A glutamate on a loop, lying beside a helix studded with alanines and charged side chains, marks the site considered here on a HIT family protein from a Nitrospirota bacterium. The binder is a nanobody of 115 residues, numbered sequentially along the chain rather than by an antibody convention. All structures and binding effects described here are computed, and none has been measured.

The target sequence is: MNDTIRKFGYPDSTVKEFTNWIILLRPHQLTLGSLVLVCKEPATAFSAVSTEAFAELRQVTTQVERGLQGAFRYDKINYLMLMMVDPHVHFHVVPRYGQERTFEGQKFYDYAWPGPPDFSRGNQTTEETNRAILAHLKAFY

The starting nanobody is: QVQLVESGGALVQPGGSLRLSCAASGFTYPIEHMRWYRQAPGKEREWVAGMYAKSGKKSYEDSVKGRFTISRDDARNTVYLQMNSLKPEDTAVYYCNVFAREVYWGQGTQVTVSS

Predicted starting complex, target first:
């Protein structure tokens, strides 16, 4: 396990674990259901990821998209590989919404729609709400 | 070992009522959330109602608000779903779902609403 995985709160934040990738709940909910998809390998460049890990992405992204669609019915999905602070290969996975959504009585917004995700603006959530989002996502996997 | 045992599913006429029960046992971590989901044949599983263990906050899917009530008996460690004014579109297998570090499912109980 690389340090980027631990920094995003593994194991408590785990939505689903695969052979070469892990899906973690993003602690700051840019939009409802925001995730981090982290490669388990120590690679710090995308091209350095193994053939096996690349091949697995088909299955991983299929399940990410299916789970998020079942849980939240997003309008669009964004995968952003930035790696400016955390060096291991990972994507911010940001479901996008053209209108507000309600999750268990709380409203969630996509403040940047229809533009790119704005990492400086997100939804304020309690730990209890984040645990509820995590639990709801896991119900679709 | 963790067990979730659901009961109360039945065949009822439109406008009728049912109470589903989910008896929970064997948890070694605190229960954080209790939920009911349902799945009709050929459809995706959908969330119906939920309850936060710590705050006691309850929430409902829009189509069941005012008709369904989630509740909990801590002494019996049981979660309930009171379903009133049942409609044919409520026909589904209903699943108890509990989050305590991990997600646990019951086996499901069939609710059929038909005239």
């Amino acid at each position: 396990m690389n340090d980027t995985i631990r920094k995003f709160g593994y194991p408590d934040s785990t939505v689903k674990e695969f052979t070469n990738w892990i899906i973690l709940l993003r602690p700051h909910q840019l939009t409802l259901g925001s995730l981090v998809l982290v490669c388990k390998e120590p690679a710090t460049a995308f091209s350095a990821v193994s053939t096996e890990a690349f091949a697995e992405l088909r299955q991983v992204t299929t399940q990410v998209e299916r789970g998020l669609q079942g849980a939240f019915r997003y309008d669009k999905i964004n995968y952003l590989m930035l790696m400016m602070v955390d060096p291991h290969v990972h994507f911010h996975v940001v479901p996008r919404y053209g209108q507000e959504r309600t999750f268990e009585g709380q409203k969630f917004y996509d403040y940047a729609w229809p533009g790119p995700p704005d990492f400086s603006r997100g939804n304020q959530t309690t730990e209890e709400t984040n645990r509820a989002i995590l639990a709801h996502l896991k119900a679709f996997y | 070992q963790v067990q979730l045992v659901e009961s109360g599913g039945a065949l009822v006429q439109p406008g009728g009522s049912l109470r589903l029960s989910c008896a929970a046992s064997g948890f070694t971590y605190p229960i954080e959330h209790m939920r009911w989901y349902r799945q009709a044949p050929g459809k995706e599983r959908e969330w119906v109602a939920g309850m936060y263990a710590k705050s006691g906050k309850k929430s409902y899917e829009d189509s069941v608000k005012g008709r369904f009530t989630i509740s909990r008996d801590d002494a019996r460690n049981t979660v309930y779903l009171q379903m009133n004014s049942l409609k044919p579109e409520d026909t589904a297998v209903y699943y108890c779902n509990v989050f305590a570090r991990e997600v646990y499912w019951g086996q499901g109980t069939q609710v059929t609403v038909s005239s």

The loop glutamate is the target's E104, and the helical face runs from E128 to F140. The nanobody meets this surface with all three CDR loops and with part of its framework, where R35 at the end of CDR1 pairs with E104, Y37 lies against H136, A139 and F140, and W105 touches A139. Each variant carries one replacement and is compared with the parent, meaning the best design up to that point.

Replacing S with Y at position 55, in CDR2, is predicted to diminish binding. The parent's serine makes hydrogen bonds to the target's E128 through both its backbone and its side chain, whereas the tyrosine only grazes that glutamate. Both residues carry a hydroxyl, but tyrosine holds it much farther from the backbone, probably too far to serve so close a partner.

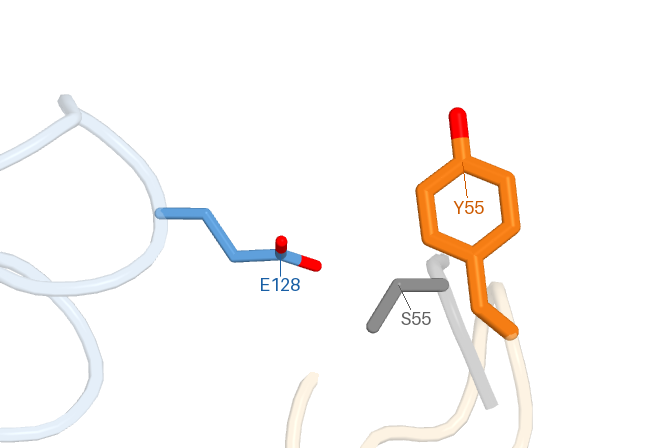
S to Y at position 55 beside the target's E128, with the old side chain in gray, the new one in orange and target residues in blue. These views use one predicted model apiece and draw its polar contacts as dashes; the text counts only contacts that most of the models share.

In CDR3, R to Y at position 101 is also predicted to diminish binding. The arginine makes only glancing contact with the target's D12 and R131, and the tyrosine forms a hydrogen bond to D12. The contacts do not account for the result, although losing a positive charge near an aspartate may cost more than the new bond returns.

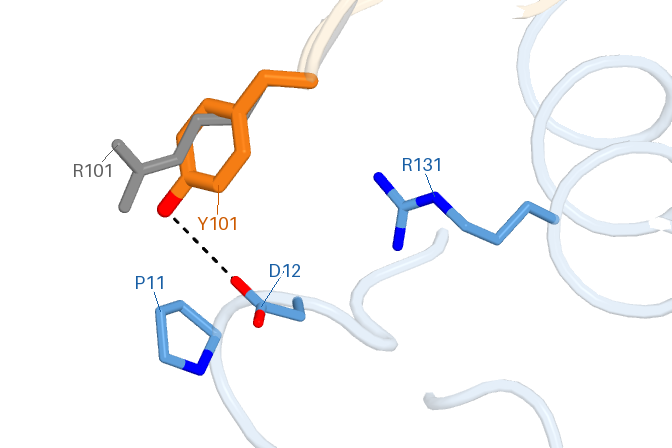
R to Y at position 101, with the target's P11, D12 and R131.

Changing Y to I at position 52, in CDR2, leaves predicted binding essentially unchanged. The tyrosine forms a hydrogen bond to the target's E104 and rests against E104, E128 and A132. Isoleucine keeps only the packing on E128. The binder's W47 also loses touch with E104, and S55 loses both its hydrogen bonds to E128. The contacts do not show why so many losses cost so little, and the parent is retained.

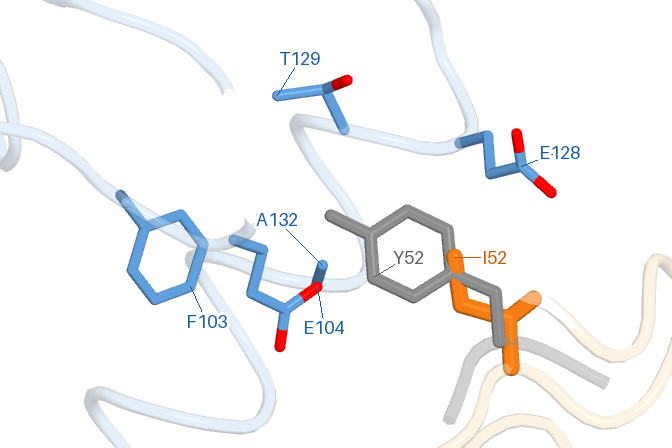
Y to I at position 52, with the target's E104, E128, T129 and A132.

A large drop in binding is predicted for E to Y at position 32, in CDR1. In the parent, the glutamate forms a salt bridge with the target's R131. The variant cannot be placed on the target with confidence, so its contacts are unknown. The likely explanation is that R131 needs its negative partner, though the bulk of the ring could also contribute.

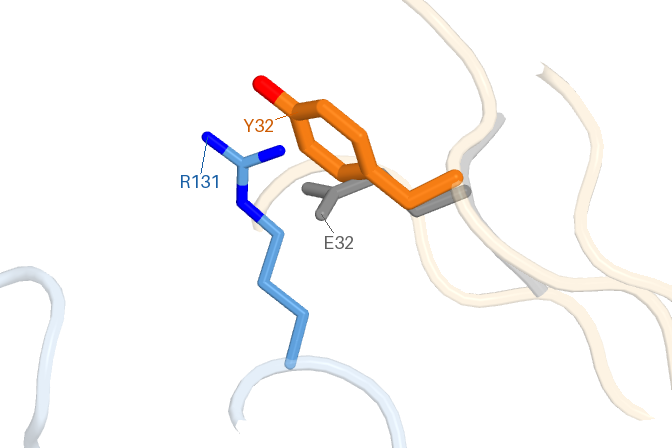
E to Y at position 32, with the target's R131.

The replacement of F by L at position 99, in CDR3, is predicted to diminish binding sharply. The phenylalanine lies across the target's R131, L134, A135 and K138, where its ring can cover both small hydrophobic surfaces and the carbon stems of charged side chains. With leucine, no reliable binding arrangement emerges. A smaller, nonplanar side chain may be unable to span this stretch of helix.

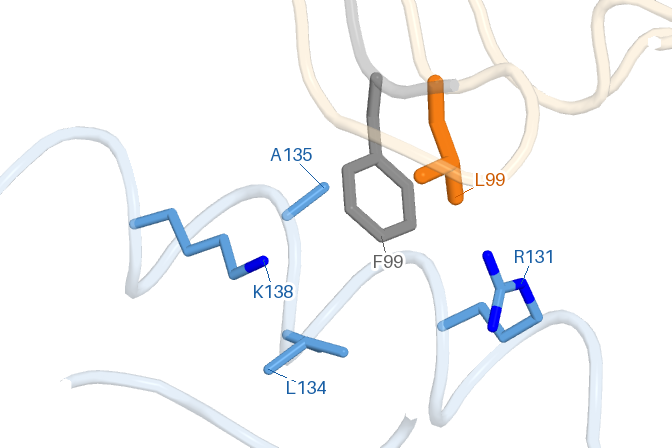
F to L at position 99, with the target's R131, L134, A135 and K138.

V to F at the binder's position 103, also in CDR3, is predicted to diminish binding greatly. The valine packs against the target's K138, and the phenylalanine variant has no trustworthy pose to compare with it. A ring here may crowd the helix or disturb the CDR3 loop itself.

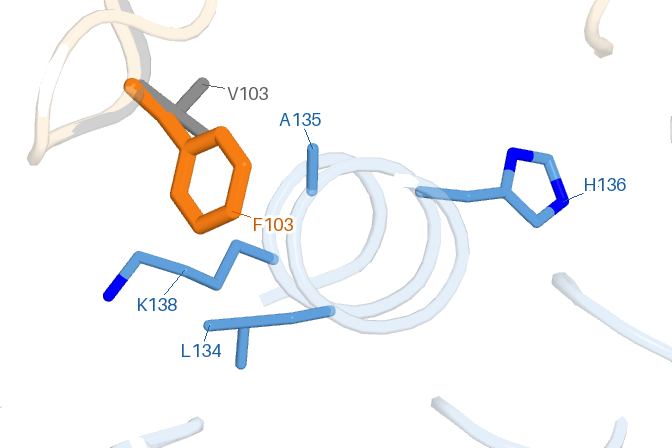
V to F at the binder's position 103, laid onto the parent's pose, with the target's L134, A135, H136 and K138.

Next door, E to Q at position 102 is predicted to diminish binding. The glutamate forms a salt bridge with the target's K138, while the glutamine makes no lasting contact with the target. Elsewhere, the binder's V103 gains packing on A135 and R35 loses packing on H136. Because glutamine has nearly the shape of glutamate, the comparison points to the negative charge as the useful feature.

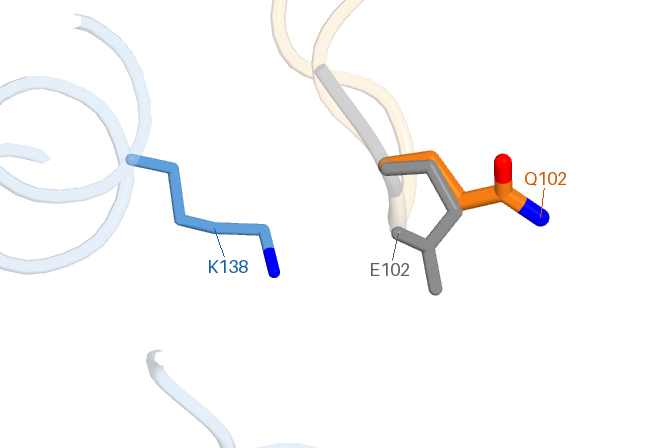
E to Q at position 102, with the target's K138.

With F to I at position 99, the prediction is for greatly diminished binding. The ring that covered the target's R131, L134, A135 and K138 is gone, and the placement of the nanobody again becomes uncertain. Leucine and isoleucine branch differently yet fare alike, which suggests that hydrophobicity alone is insufficient here and that the size or flatness of the ring matters.

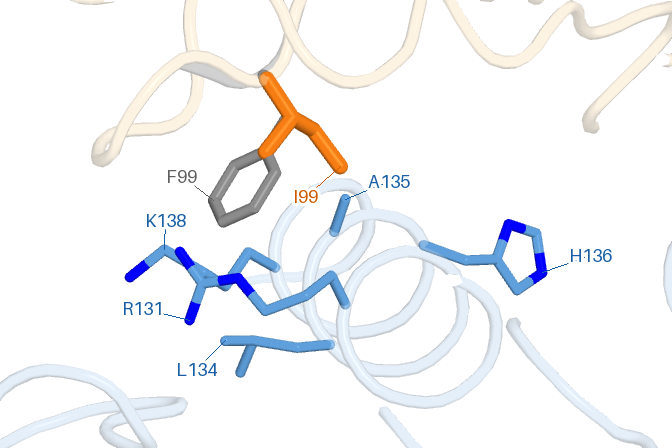
F to I at position 99, laid onto the parent's pose, with the target's R131, L134, A135, H136 and K138.

Y to S at position 52 makes little difference to predicted binding. Serine gives up the tyrosine's packing and its hydrogen bond to the target's E104, and bonds to E128 instead. The binder's W47 no longer rests on E104, and S55 loses its backbone bond to E128. The new polar contact may offset some of this, but the isoleucine variant did as well without it. The parent stays the same.

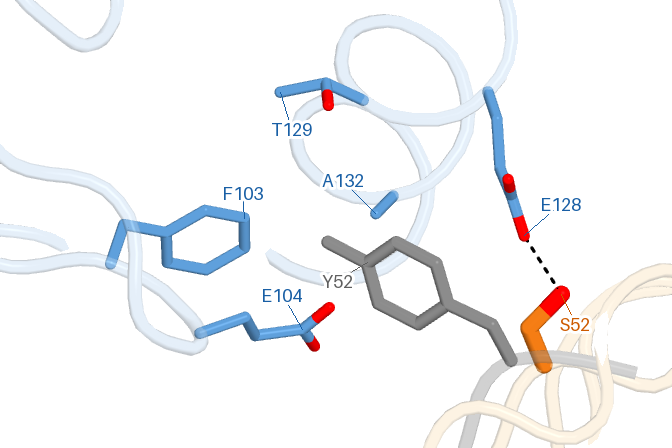
Y to S at position 52, with the target's E104, E128, T129 and A132.

Changing K to P at position 54, in CDR2, is predicted to diminish binding severely. The lysine only brushes the target's E128, and the proline has no persistent contact. The larger changes lie elsewhere: the binder's H33 loses its packing on R131, and Y52 loses both its hydrogen bond to E104 and its packing on A132. Proline restricts the backbone and lacks an amide hydrogen, so it may reshape the loop and displace its neighbors. The replacement also removes a positive charge near E128.

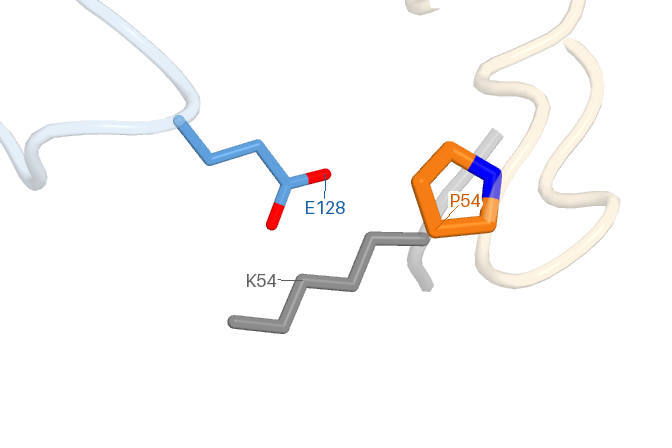
K to P at position 54, with the target's E128.

For Y to F at position 52, binding is predicted to diminish. The ring still lies against the target's E128 and A132, but without the hydroxyl it neither bonds to E104 nor packs against it. The binder's S55 also loses its backbone bond to E128. The missing bond to E104 cannot be the whole explanation, since isoleucine and serine lack it too and carry no clear penalty.

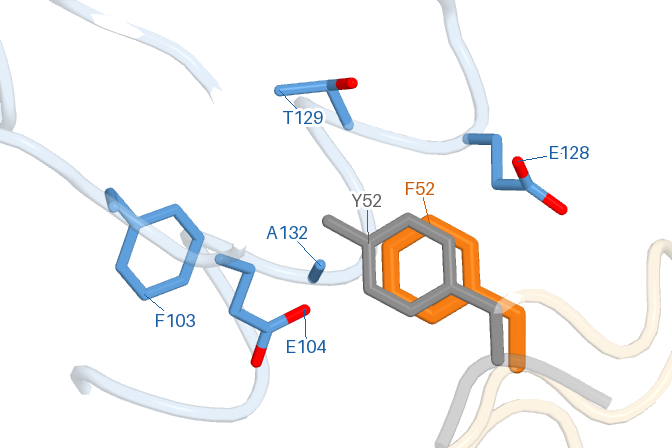
Y to F at position 52, with the target's E104, E128, T129 and A132.

K to I at position 58, in CDR2, is predicted to boost binding. Neither side chain makes a steady contact with the target, so the interface offers no direct explanation. Isoleucine favors an extended backbone and might help to hold this part of the nanobody in shape, but that is conjecture. This variant becomes the parent, and I58 is carried forward.

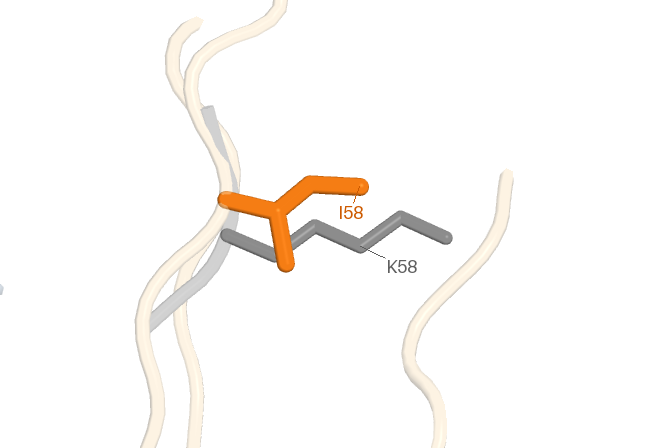
K to I at position 58, with no target residue close enough to be drawn.

On this parent, Y to L at position 52 is predicted to diminish binding. Leucine keeps the packing on the target's E128 but loses the tyrosine's contacts with E104 and A132. The framework residue R45 gains a hydrogen bond to the backbone of A139, a bond also seen in the starting design. Leucine touches the same target residue that isoleucine did, so its contacts leave the poorer result unexplained.

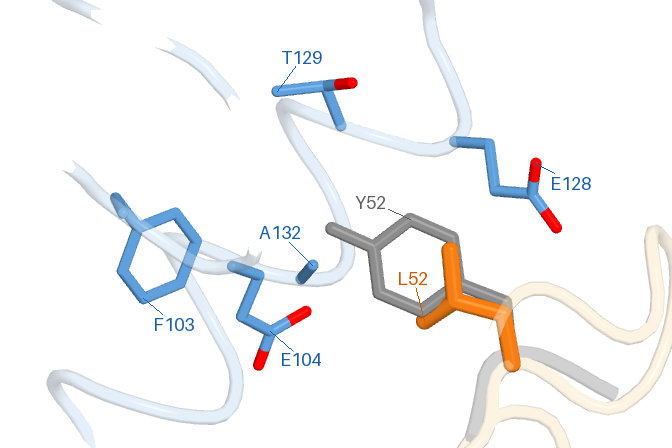
Y to L at position 52, with the target's E104, E128, T129 and A132.

A boost in binding is predicted for H to F at position 33, in CDR1. Histidine packs against the target's R131 and A132, and phenylalanine keeps both contacts while extending to A135. The binder's R45 gains its bond to the backbone of A139, and S55 loses its backbone bond to E128. Alanines leave a low, nonpolar patch on a helix, which a larger and less polar ring is probably better able to cover. The new parent carries F33 and I58.

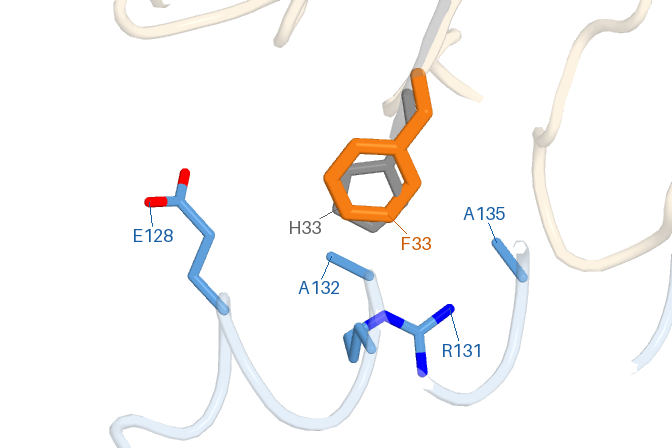
H to F at position 33, with the target's E128, R131, A132 and A135.

Replacing Y with R at position 52 is predicted to boost binding. Where tyrosine offered a hydrogen bond to the target's E104 and packing on E104, E128 and A132, arginine forms salt bridges with both E104 and E128, packs against E128 and makes a hydrogen bond to T129. The binder's S55 also recovers its backbone bond to E128. None of the uncharged replacements at this position improved on tyrosine, which suggests that the gain comes from a positive charge able to reach both glutamates. R52 is kept.

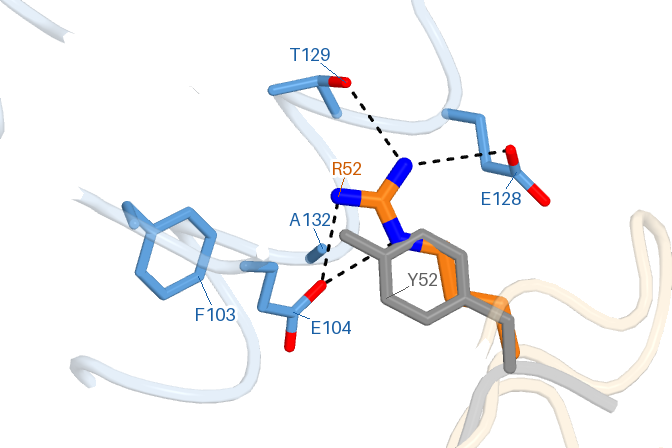
Y to R at position 52, with the target's E104, E128, T129 and A132.

The best design overall combines H to F at position 33, Y to R at position 52 and K to I at position 58. It is predicted to bind far better than the starting nanobody, and its interface is modelled with confidence.

Its sequence is: QVQLVESGGALVQPGGSLRLSCAASGFTYPIEFMRWYRQAPGKEREWVAGMRAKSGKISYEDSVKGRFTISRDDARNTVYLQMNSLKPEDTAVYYCNVFAREVYWGQGTQVTVSS

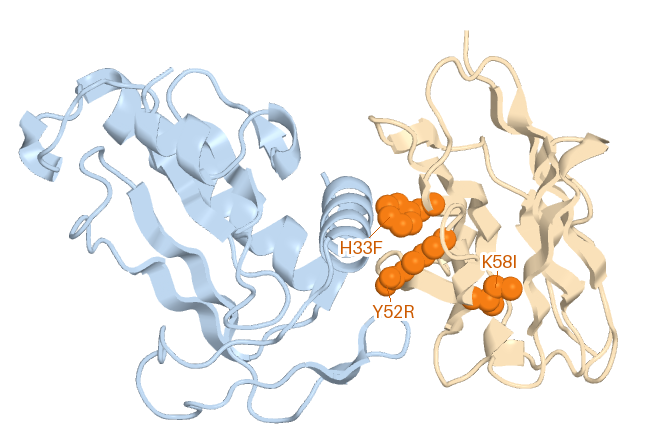
The whole final complex, with the target in pale blue, the binder in pale orange and the side chains that differ from the start as orange spheres.

Against this target, the predictions favor a binder that covers the nonpolar middle of the helix and answers the charges around it. Aromatic rings at positions 33 and 99 suit the patch around the target's A132 and A135. Glutamates at positions 32 and 102 pair with the target's R131 and K138, while an arginine at 52 links E104 and E128, with a small hydrogen-bonding serine at 55 beside it. The binder's R35, Y37, R45, W47 and W105 complete the modelled interface, though none was varied. Isoleucine is favored at 58 and arginine over tyrosine at 101, for reasons the contacts do not reveal.

The predictions argue against removing either of the binder's two paired negative charges, exchanging the ring at 99 for a branched aliphatic side chain, placing a bulky ring at 55 or at the binder's 103, putting phenylalanine or leucine at 52, and introducing proline at 54.